# Editing a minibinder against an HTH tetR-type domain-containing protein

The target was an HTH tetR-type domain-containing protein from Mycolicibacterium.

Target sequence, possibly a single domain: MAGTADAIYARALTLLDEEGLAGISARRLATELRCSTKTLYQQVGNQDQLVRELVARHFAALRLEFSEADTWQESAMRWCRAVRTALLAHPHLSGLMTVDDREPIAAYVDRLLKVLIAAGVPPALARNGCRVLVHTTISLTGAEIAADGHSSEVFAEVFENTIRWVVLGIASEQEQSAT

Starting binder: DDDDDDDDDEEEERNKRLLRWLRQALKDLKQEYKLAKKYFPNSLKIFIILLKFQAKFFAEEAGELGSEAGEELKEAFTEAAEEFDEELEEYEES

This is the structural model for those sequences.
């Protein structure tokens, strides 16, 4: 097999995605991959180390499709929607990401930041606007995931309205600075 | 007993998960305000507008749960939204 650690991560990621933390145990992984639990620990460390690596691998492999629009406002809306869709597709993995753990999507945030700056949004406002958009997307989508289908249409409407308000707030703040 | 018990159990578990997330969301709102004042002074107005909107939305969600815990959270989110409104008025006056 291509690297024992890679095989462990691939299977563990599938189990975590399907069953949450309850689905990943050293004994189960060792049995399924036909290795000892000693080999497993040597390859991936303890459960906290394994989980952290799985989250990182998931978001690094996540190919968020994001097409720029004619305006930075619509481009920002598209970015937020793409992230929300990706988070909803993997509820267990998304639930493990905290507010402080935005590093897995940092490169993707940089693309949005460049779009805002290229459109003339002042760099400080662009950085703070991106941070608000990221936080809003994660917070609202996390609550939607916890609701497990309850009020999903309402959550979608609130999400759309909230990101639109943030974008309008950025645009308004830019206009006030120009005067 | 019947399928009715299963439906009630699933709804109760969903409500517990949502209550947990709403409690975390309240803590996040308060922490985010402190961080915005410290690190993002040039965009503080944007953060306060967002936090007010989220507080009002989460107050509504908490109230719809119908439980005593839900009503306590609704009140807490409503108070947070009012505090954010006061901050916005002071920000615009200065």
């Amino acid at each position: 097999m291509a690297g024992t650690a890679d095989a462990i991560y691939a299977r563990a990621l599938t189990l975590l995605d399907e069953e949450g933390l309850a689905g990943i145990s050293a004994r189960r992984l060792a049995t399924e991959l036909r290795c000892s639990t000693k080999t497993l620990y040597q390859q991936v460390g303890n459960q906290d180390q394994l989980v952290r690596e799985l989250v990182a691998r998931h978001f690094a492999a996540l190919r968020l499709e994001f097409s720029e629009a004619d305006t930075w406002q619509e481009s920002a809306m598209r970015w937020c929607r793409a992230v929300r869709t990706a988070l909803l597709a993997h509820p267990h993995l998304s639930g493990l990401m905290t507010v402080d753990d935005r590093e897995p999507i940092a490169a993707y945030v940089d693309r949005l930041l460049k779009v805002l700056i290229a459109a003339g949004v002042p760099p400080a406002l662009a950085r703070n606007g991106c941070r608000v958009l990221v936080h809003t997307t994660i917070s609202l989508t996390g609550a939607e995931i916890a609701a497990d289908g309850h009020s999903s249409e309402v959550f979608a409407e609130v999400f759309e309205n909230t990101i639109r308000w943030v974008v309008l707030g950025i645009a308004s703040e830019q206009e006030q600075s120009a005067t | 007993d019947d399928d009715d018990d299963d439906d009630d159990d699933e709804e109760e578990e969903r409500n517990k998960r949502l209550l947990r997330w709403l409690r975390q969301a309240l803590k996040d709102l308060k922490q985010e305000y402190k961080l915005a004042k410290k690190y993002f002074p040039n965009s503080l107005k944007i953060f306060i507008i967002l936090l007010k909107f989220q507080a009002k939305f989460f107050a509504e969600e908490a109230g719809e749960l119908g439980s005593e815990a839900g009503e306590e959270l609704k009140e807490a989110f409503t108070e947070a939204a009012e505090e954010f409104d006061e901050e916005l008025e002071e920000y615009e006056e200065s």

Every structure and outcome here was computed, and none was measured.

## The first helix and its adjoining loop

Step 1 assessed L35Y with N42K, and the binder was predicted to far outperform the starting design. The start could not be placed reliably on the target, so there were no old contacts to compare. In the new model, binder Y35, on the first helix, hydrogen-bonded to target N128 and lay against target R131 and V132. Binder K42, in the following loop, rested on target E173, Q176 and S177, hydrogen-bonding to E173 and Q176 through its backbone. Tyrosine's ring and hydroxyl plausibly suited a partly polar patch, though neither edit was tested alone. This variant became the incumbent.

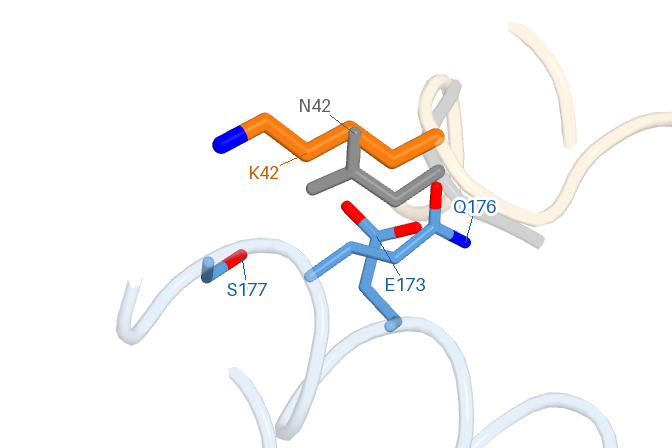
N42K beside target E173, Q176 and S177, with the old binder superposed on the new pose, the old side chain gray, the new one orange and target residues blue. Each close-up shows one of several predicted models, with close polar atoms joined by dashes; the text counts only contacts that most of the models share.

Step 2 introduced W21A, A25H and L50A, and predicted affinity probably rose above the incumbent's. On the binder's first helix, A25 had lacked a stable partner, whereas H25 hydrogen-bonded to target S139 and leaned on target L140. The other edits shed contacts. Binder W21 had covered target G142 and A146, but A21 only grazed A146. On the second helix, L50 had met target T162, W165 and V166, while A50 kept just W165. The new hydrogen bond may have helped, or less bulk may have let the helices settle. All three edits were carried forward.

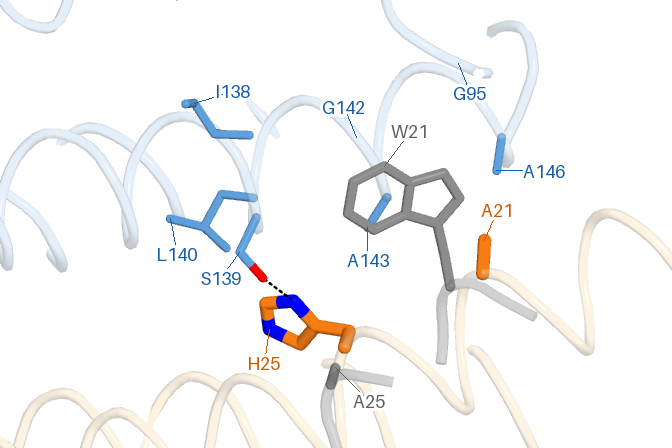
W21A and A25H, with target residues including S139, L140, G142 and A146.

In step 3, a binder given D9E and Y39H was expected to bind much as the incumbent did. Both edits lay on the first helix, where position 9 had no lasting target contact in either form. H39 preserved the tyrosine's packing against target N128 and added a hydrogen bond to it, while binder E32 gained a salt bridge to target R131. Such polar contacts may merely repay the cost of displacing water. The incumbent stayed.

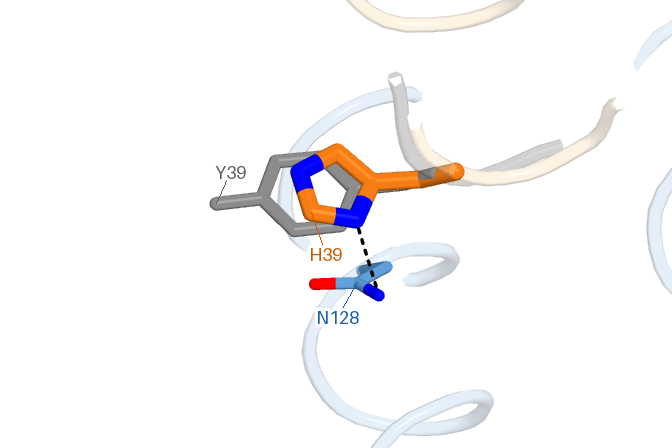
Y39H beside target N128.

## The contact faces of both helices

Step 4 tried E32L with F53N, and modelled binding dropped sharply. Binder F53, on the second helix, had lain across target V158, N161 and W165; the smaller, polar asparagine scarcely reached W165. On the first helix, L32 sat more firmly on target V132 and H135 than the glutamate had, while binder Y35 traded target N128 for H135. Removing an aromatic ring from a largely hydrophobic patch seemed the likelier cause, but the pairing left that unproven. Neither edit was kept.

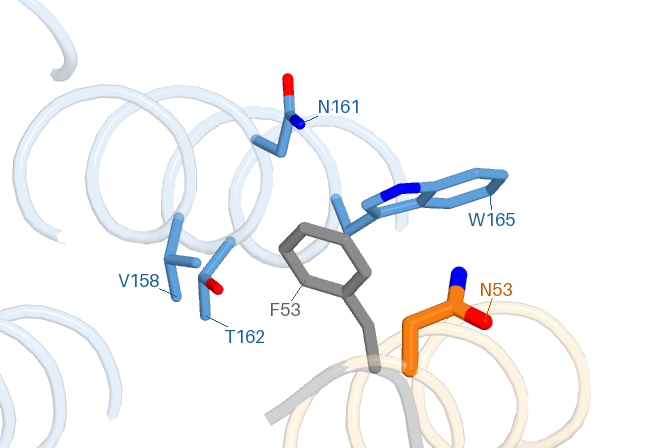
F53N with target V158, N161, T162 and W165.

The step 5 variant, L18A with F47I, was computed to bind far less tightly than the incumbent. Binder L18, on the first helix, had covered target A146 and A147, whereas alanine only brushed A146. Binder F47, on the second, had rested on target V166 and G169, and isoleucine made only glancing contacts there. Nearby, binder S43 lost its packing against target S172 and E173, as did binder I46 against target L168. Either edit could have left a hydrophobic surface underfilled, and both were discarded.

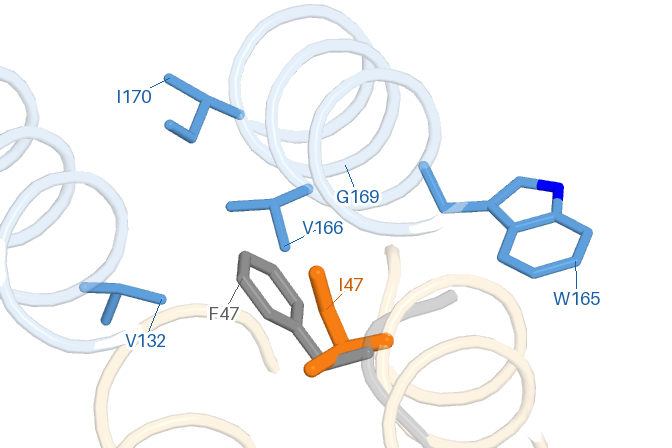
F47I with target residues including W165, V166 and G169.

Step 6 assessed A36V with Y39H, and the binder performed like the incumbent in the prediction. Valine brought first-helix position 36, previously without a stable contact, just within reach of target V132. Binder H39 again added a hydrogen bond to target N128, again with no evident benefit. The incumbent was unchanged.

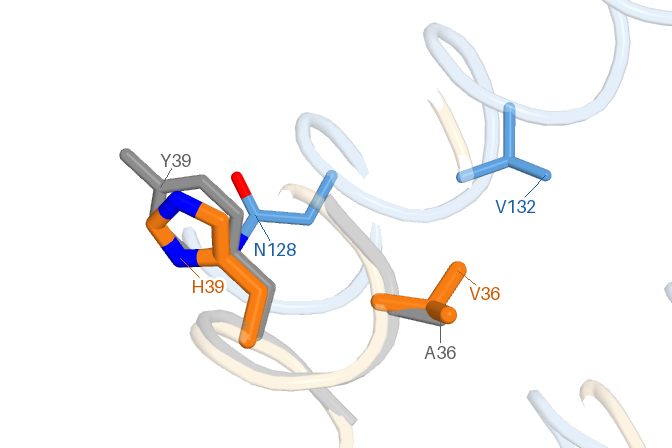
Y39H and A36V beside target N128 and V132.

## Around target H135 and S139

Step 7 combined D28F, I49K and E61L, and predicted affinity probably stayed level with the incumbent's. On the first helix, F28 exchanged the aspartate's hydrogen bond to target S139 for packing across target H135, T136 and S139. On the second, K49 retained little of the isoleucine's contact with target W165, and L61 gave up a hydrogen bond to target S151 to lie against target F155. Gains and losses may have cancelled, and nothing was carried forward.

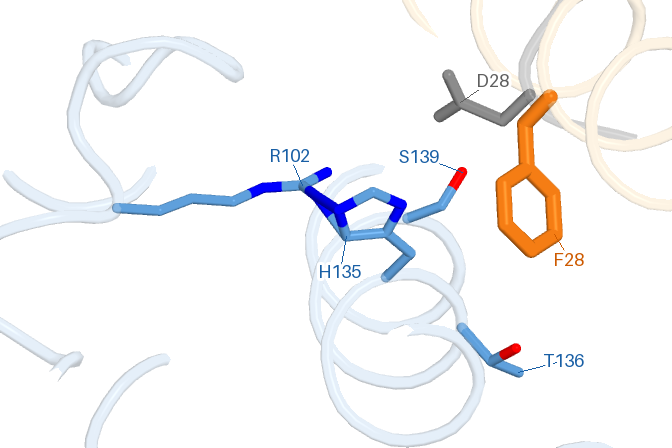
D28F with target R102, H135, T136 and S139.

Given L18F, D28F and F47H in step 8, the binder was expected to bind about as well as the incumbent. F18 kept the leucine's contacts with target A146 and A147 and also reached target F155, while F28 repeated its exchange of a hydrogen bond for packing. H47 held on to target G169 but lost V166, and binder E64 lost its hydrogen bond to target H150. A flat histidine ring may partly substitute for phenylalanine, or the added packing elsewhere may have hidden its cost. The incumbent remained.

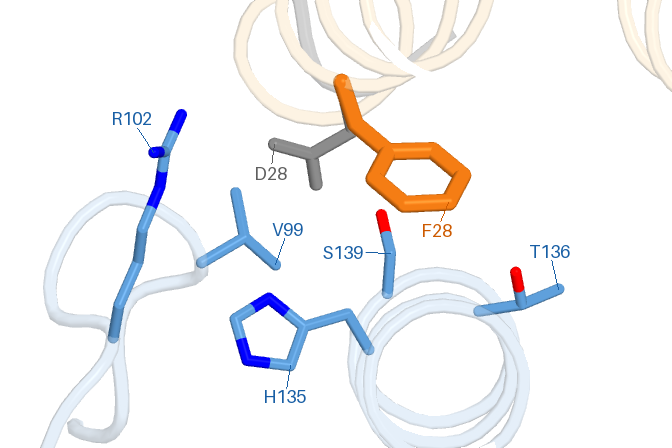
D28F with target V99, R102, H135, T136 and S139.

Step 9 tried E12R, D28F and T78E, and binding held steady in the model. Binder positions 12 and 78, on the first and third helices, had no persistent target contact before or after. F28 once more spread over target H135, T136 and S139, and binder E32 formed a salt bridge to target R131. With its companions off the interface, D28F itself looked like an even trade. These edits were not retained.

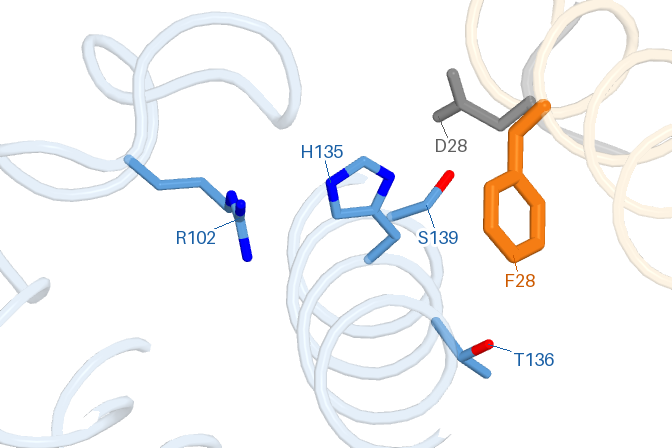
D28F shown alongside target R102, H135, T136 and S139.

The H25S and E32W variant of step 10 was predicted to bind about as tightly as the incumbent. Serine lost the histidine's hydrogen bond and only skimmed target S139 and A143. Tryptophan replaced the glutamate's faint contacts with packing against target V132, H135 and V166, and binder Q31 gained a hydrogen bond to target H135. Meanwhile, binder F58 left target F155, and binder Y35 left target N128. That last loss had also occurred in step 4, so its tolerance here pointed further toward F53N as the earlier problem. The incumbent stood.

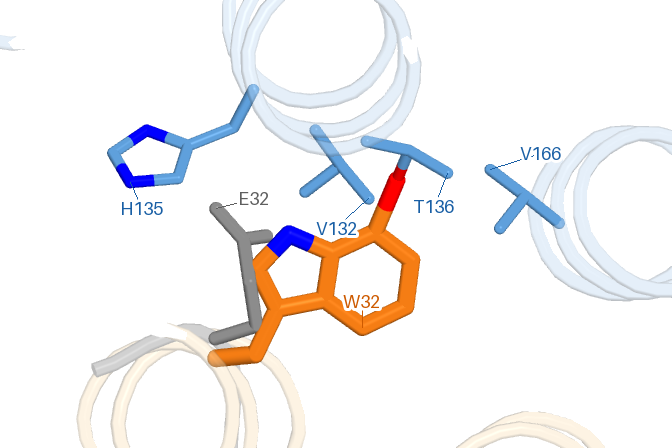
E32W with target V132, H135, T136 and V166.

## The loop and the opposite end of the interface

Step 11 assessed F40W with E64R, and the binder was predicted to underperform the incumbent by a wide margin. In the binder's loop, F40 had nestled among target L125, N128, G129, V132, I170 and E173. W40 lay instead against target R131 and H135, and neighbouring binder residues K42 and S43 lost contacts, suggesting that the larger ring did not fit the original pocket. On the second helix, R64 lost the glutamate's hydrogen bond to target H150, which may also have contributed. Both edits were dropped.

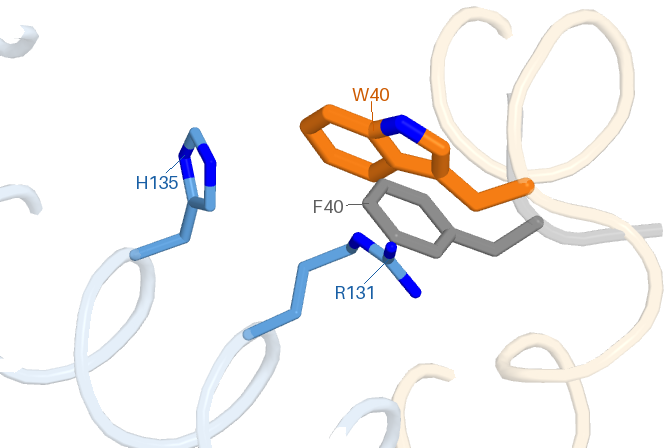
F40W with target R131 and H135, the old binder superposed on the new pose.

With E32Y and F40L in step 12, predicted affinity probably sank far below the incumbent's. Binder E32 had only grazed the target, while F40 had been well enclosed. The variant had no reliable bound arrangement, so new contacts could not explain the result. Leucine may have filled the phenylalanine's pocket poorly, although the tyrosine could not be excluded. The variant was set aside.

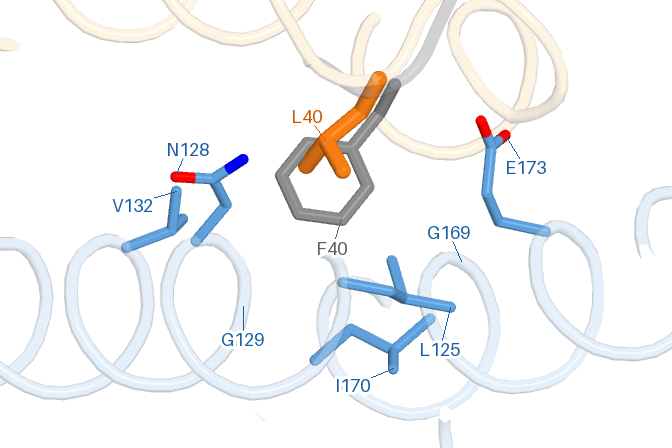
F40L with target residues including L125, G129, V132 and I170.

In step 13, a binder given A21Y and E61Y was expected to bind essentially no differently from the incumbent. Y21 met target A146 more fully than alanine had and hydrogen-bonded to the backbone of target G95. Y61 lost the glutamate's bond to target S151 and only brushed target A147. Binder E64 also lost its bond to target H150, while binder E32 gained the salt bridge to target R131. These changes apparently balanced, and the incumbent was kept.

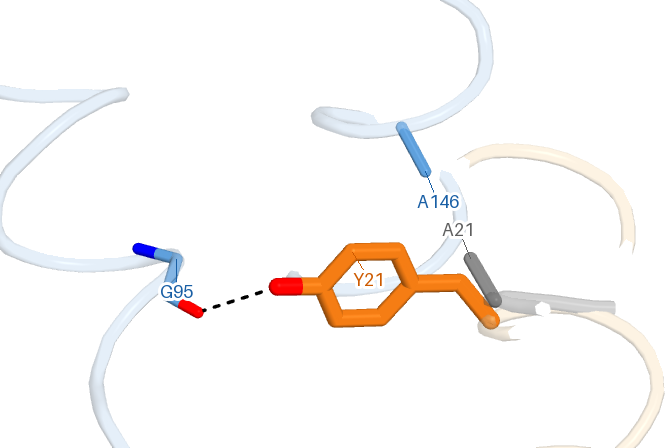
A21Y beside target G95 and A146.

Step 14 tried L18V with F47Y, and computed binding fell steeply. Binder V18 kept target A146 but no longer reached A147. Y47 retained target V166 and G169 and added V132, yet binder F40 lost target I170 and binder S43 lost target S172. The extra hydroxyl may have disturbed the loop. Equally, this step and step 5 both shortened L18, whereas the tolerated step 8 variant enlarged it. Neither edit was adopted.

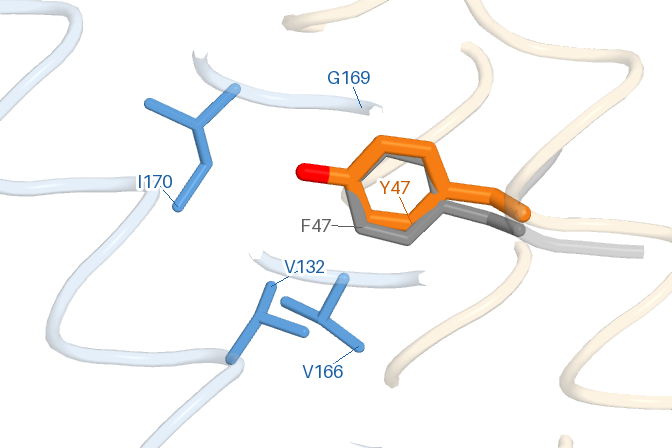
F47Y with target V132, V166, G169 and I170.

The step 15 variant, Y35E with F40I, was predicted to bind far less tightly than the incumbent. It could not be positioned with confidence, leaving no new contacts to inspect. Together the edits removed the binder's tyrosine ring from target N128, R131 and V132 and put a branched side chain in place of the loop's phenylalanine. Either could have undermined this end of the interface, and both were rejected.

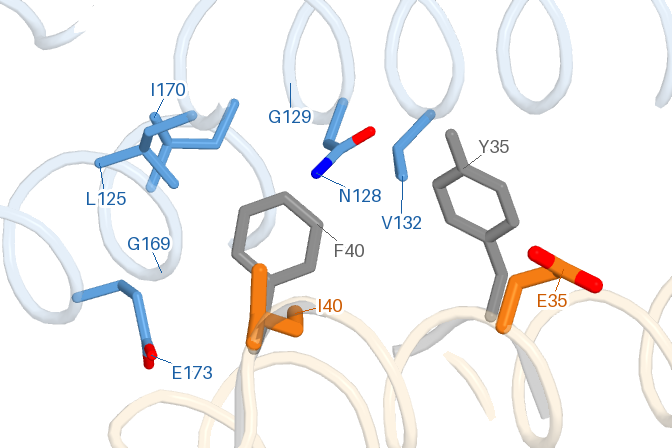
F40I and Y35E, with the variant superposed on the earlier pose, near target residues including L125, N128, V132 and I170.

## The whole interface

The best design was the step 2 incumbent, carrying W21A, A25H, L35Y, N42K and L50A. It was predicted to bind far better than the start, with a confidently modelled interface.

Final binder: DDDDDDDDDEEEERNKRLLRALRQHLKDLKQEYKYAKKYFPKSLKIFIIALKFQAKFFAEEAGELGSEAGEELKEAFTEAAEEFDEELEEYEES

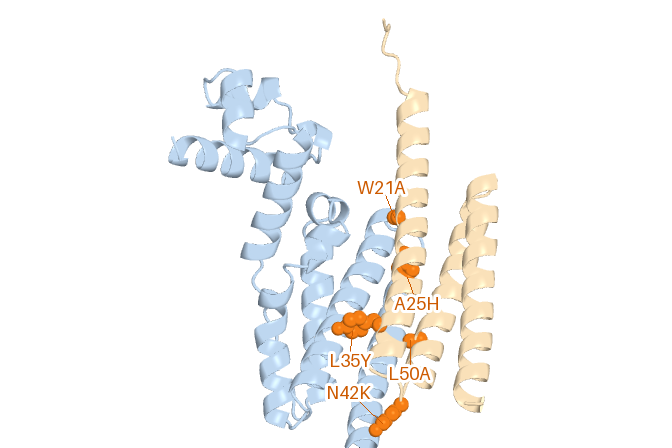
The final complex, with the target pale blue, the binder pale orange and side chains that differ from the start as orange spheres.

The predictions favored aromatic and hydrophobic binder side chains laid along the target's helices: F40 in the pocket around target G129 and I170, F47 over target V166 and G169, F53 against target V158 and W165, and a residue at least as large as L18 over target A146 and A147. Binder I46, F57 and F58 extended this surface but were never edited. The favored design also had hydrogen-bonding rings, Y35 at target N128 and H25 at target S139, a loop held through K42 and S43 near target E173, and a small residue at position 50.

The predictions argued most consistently against replacing binder F40, since variants with tryptophan, leucine or isoleucine there all fared far worse. They also disfavored variants that shortened L18, put isoleucine or tyrosine at 47, or replaced the rings at 35 and 53 with smaller polar side chains, although each such edit had a companion. Binder positions 21, 28, 39 and 61 were more forgiving, but extra contacts there brought no predicted gain.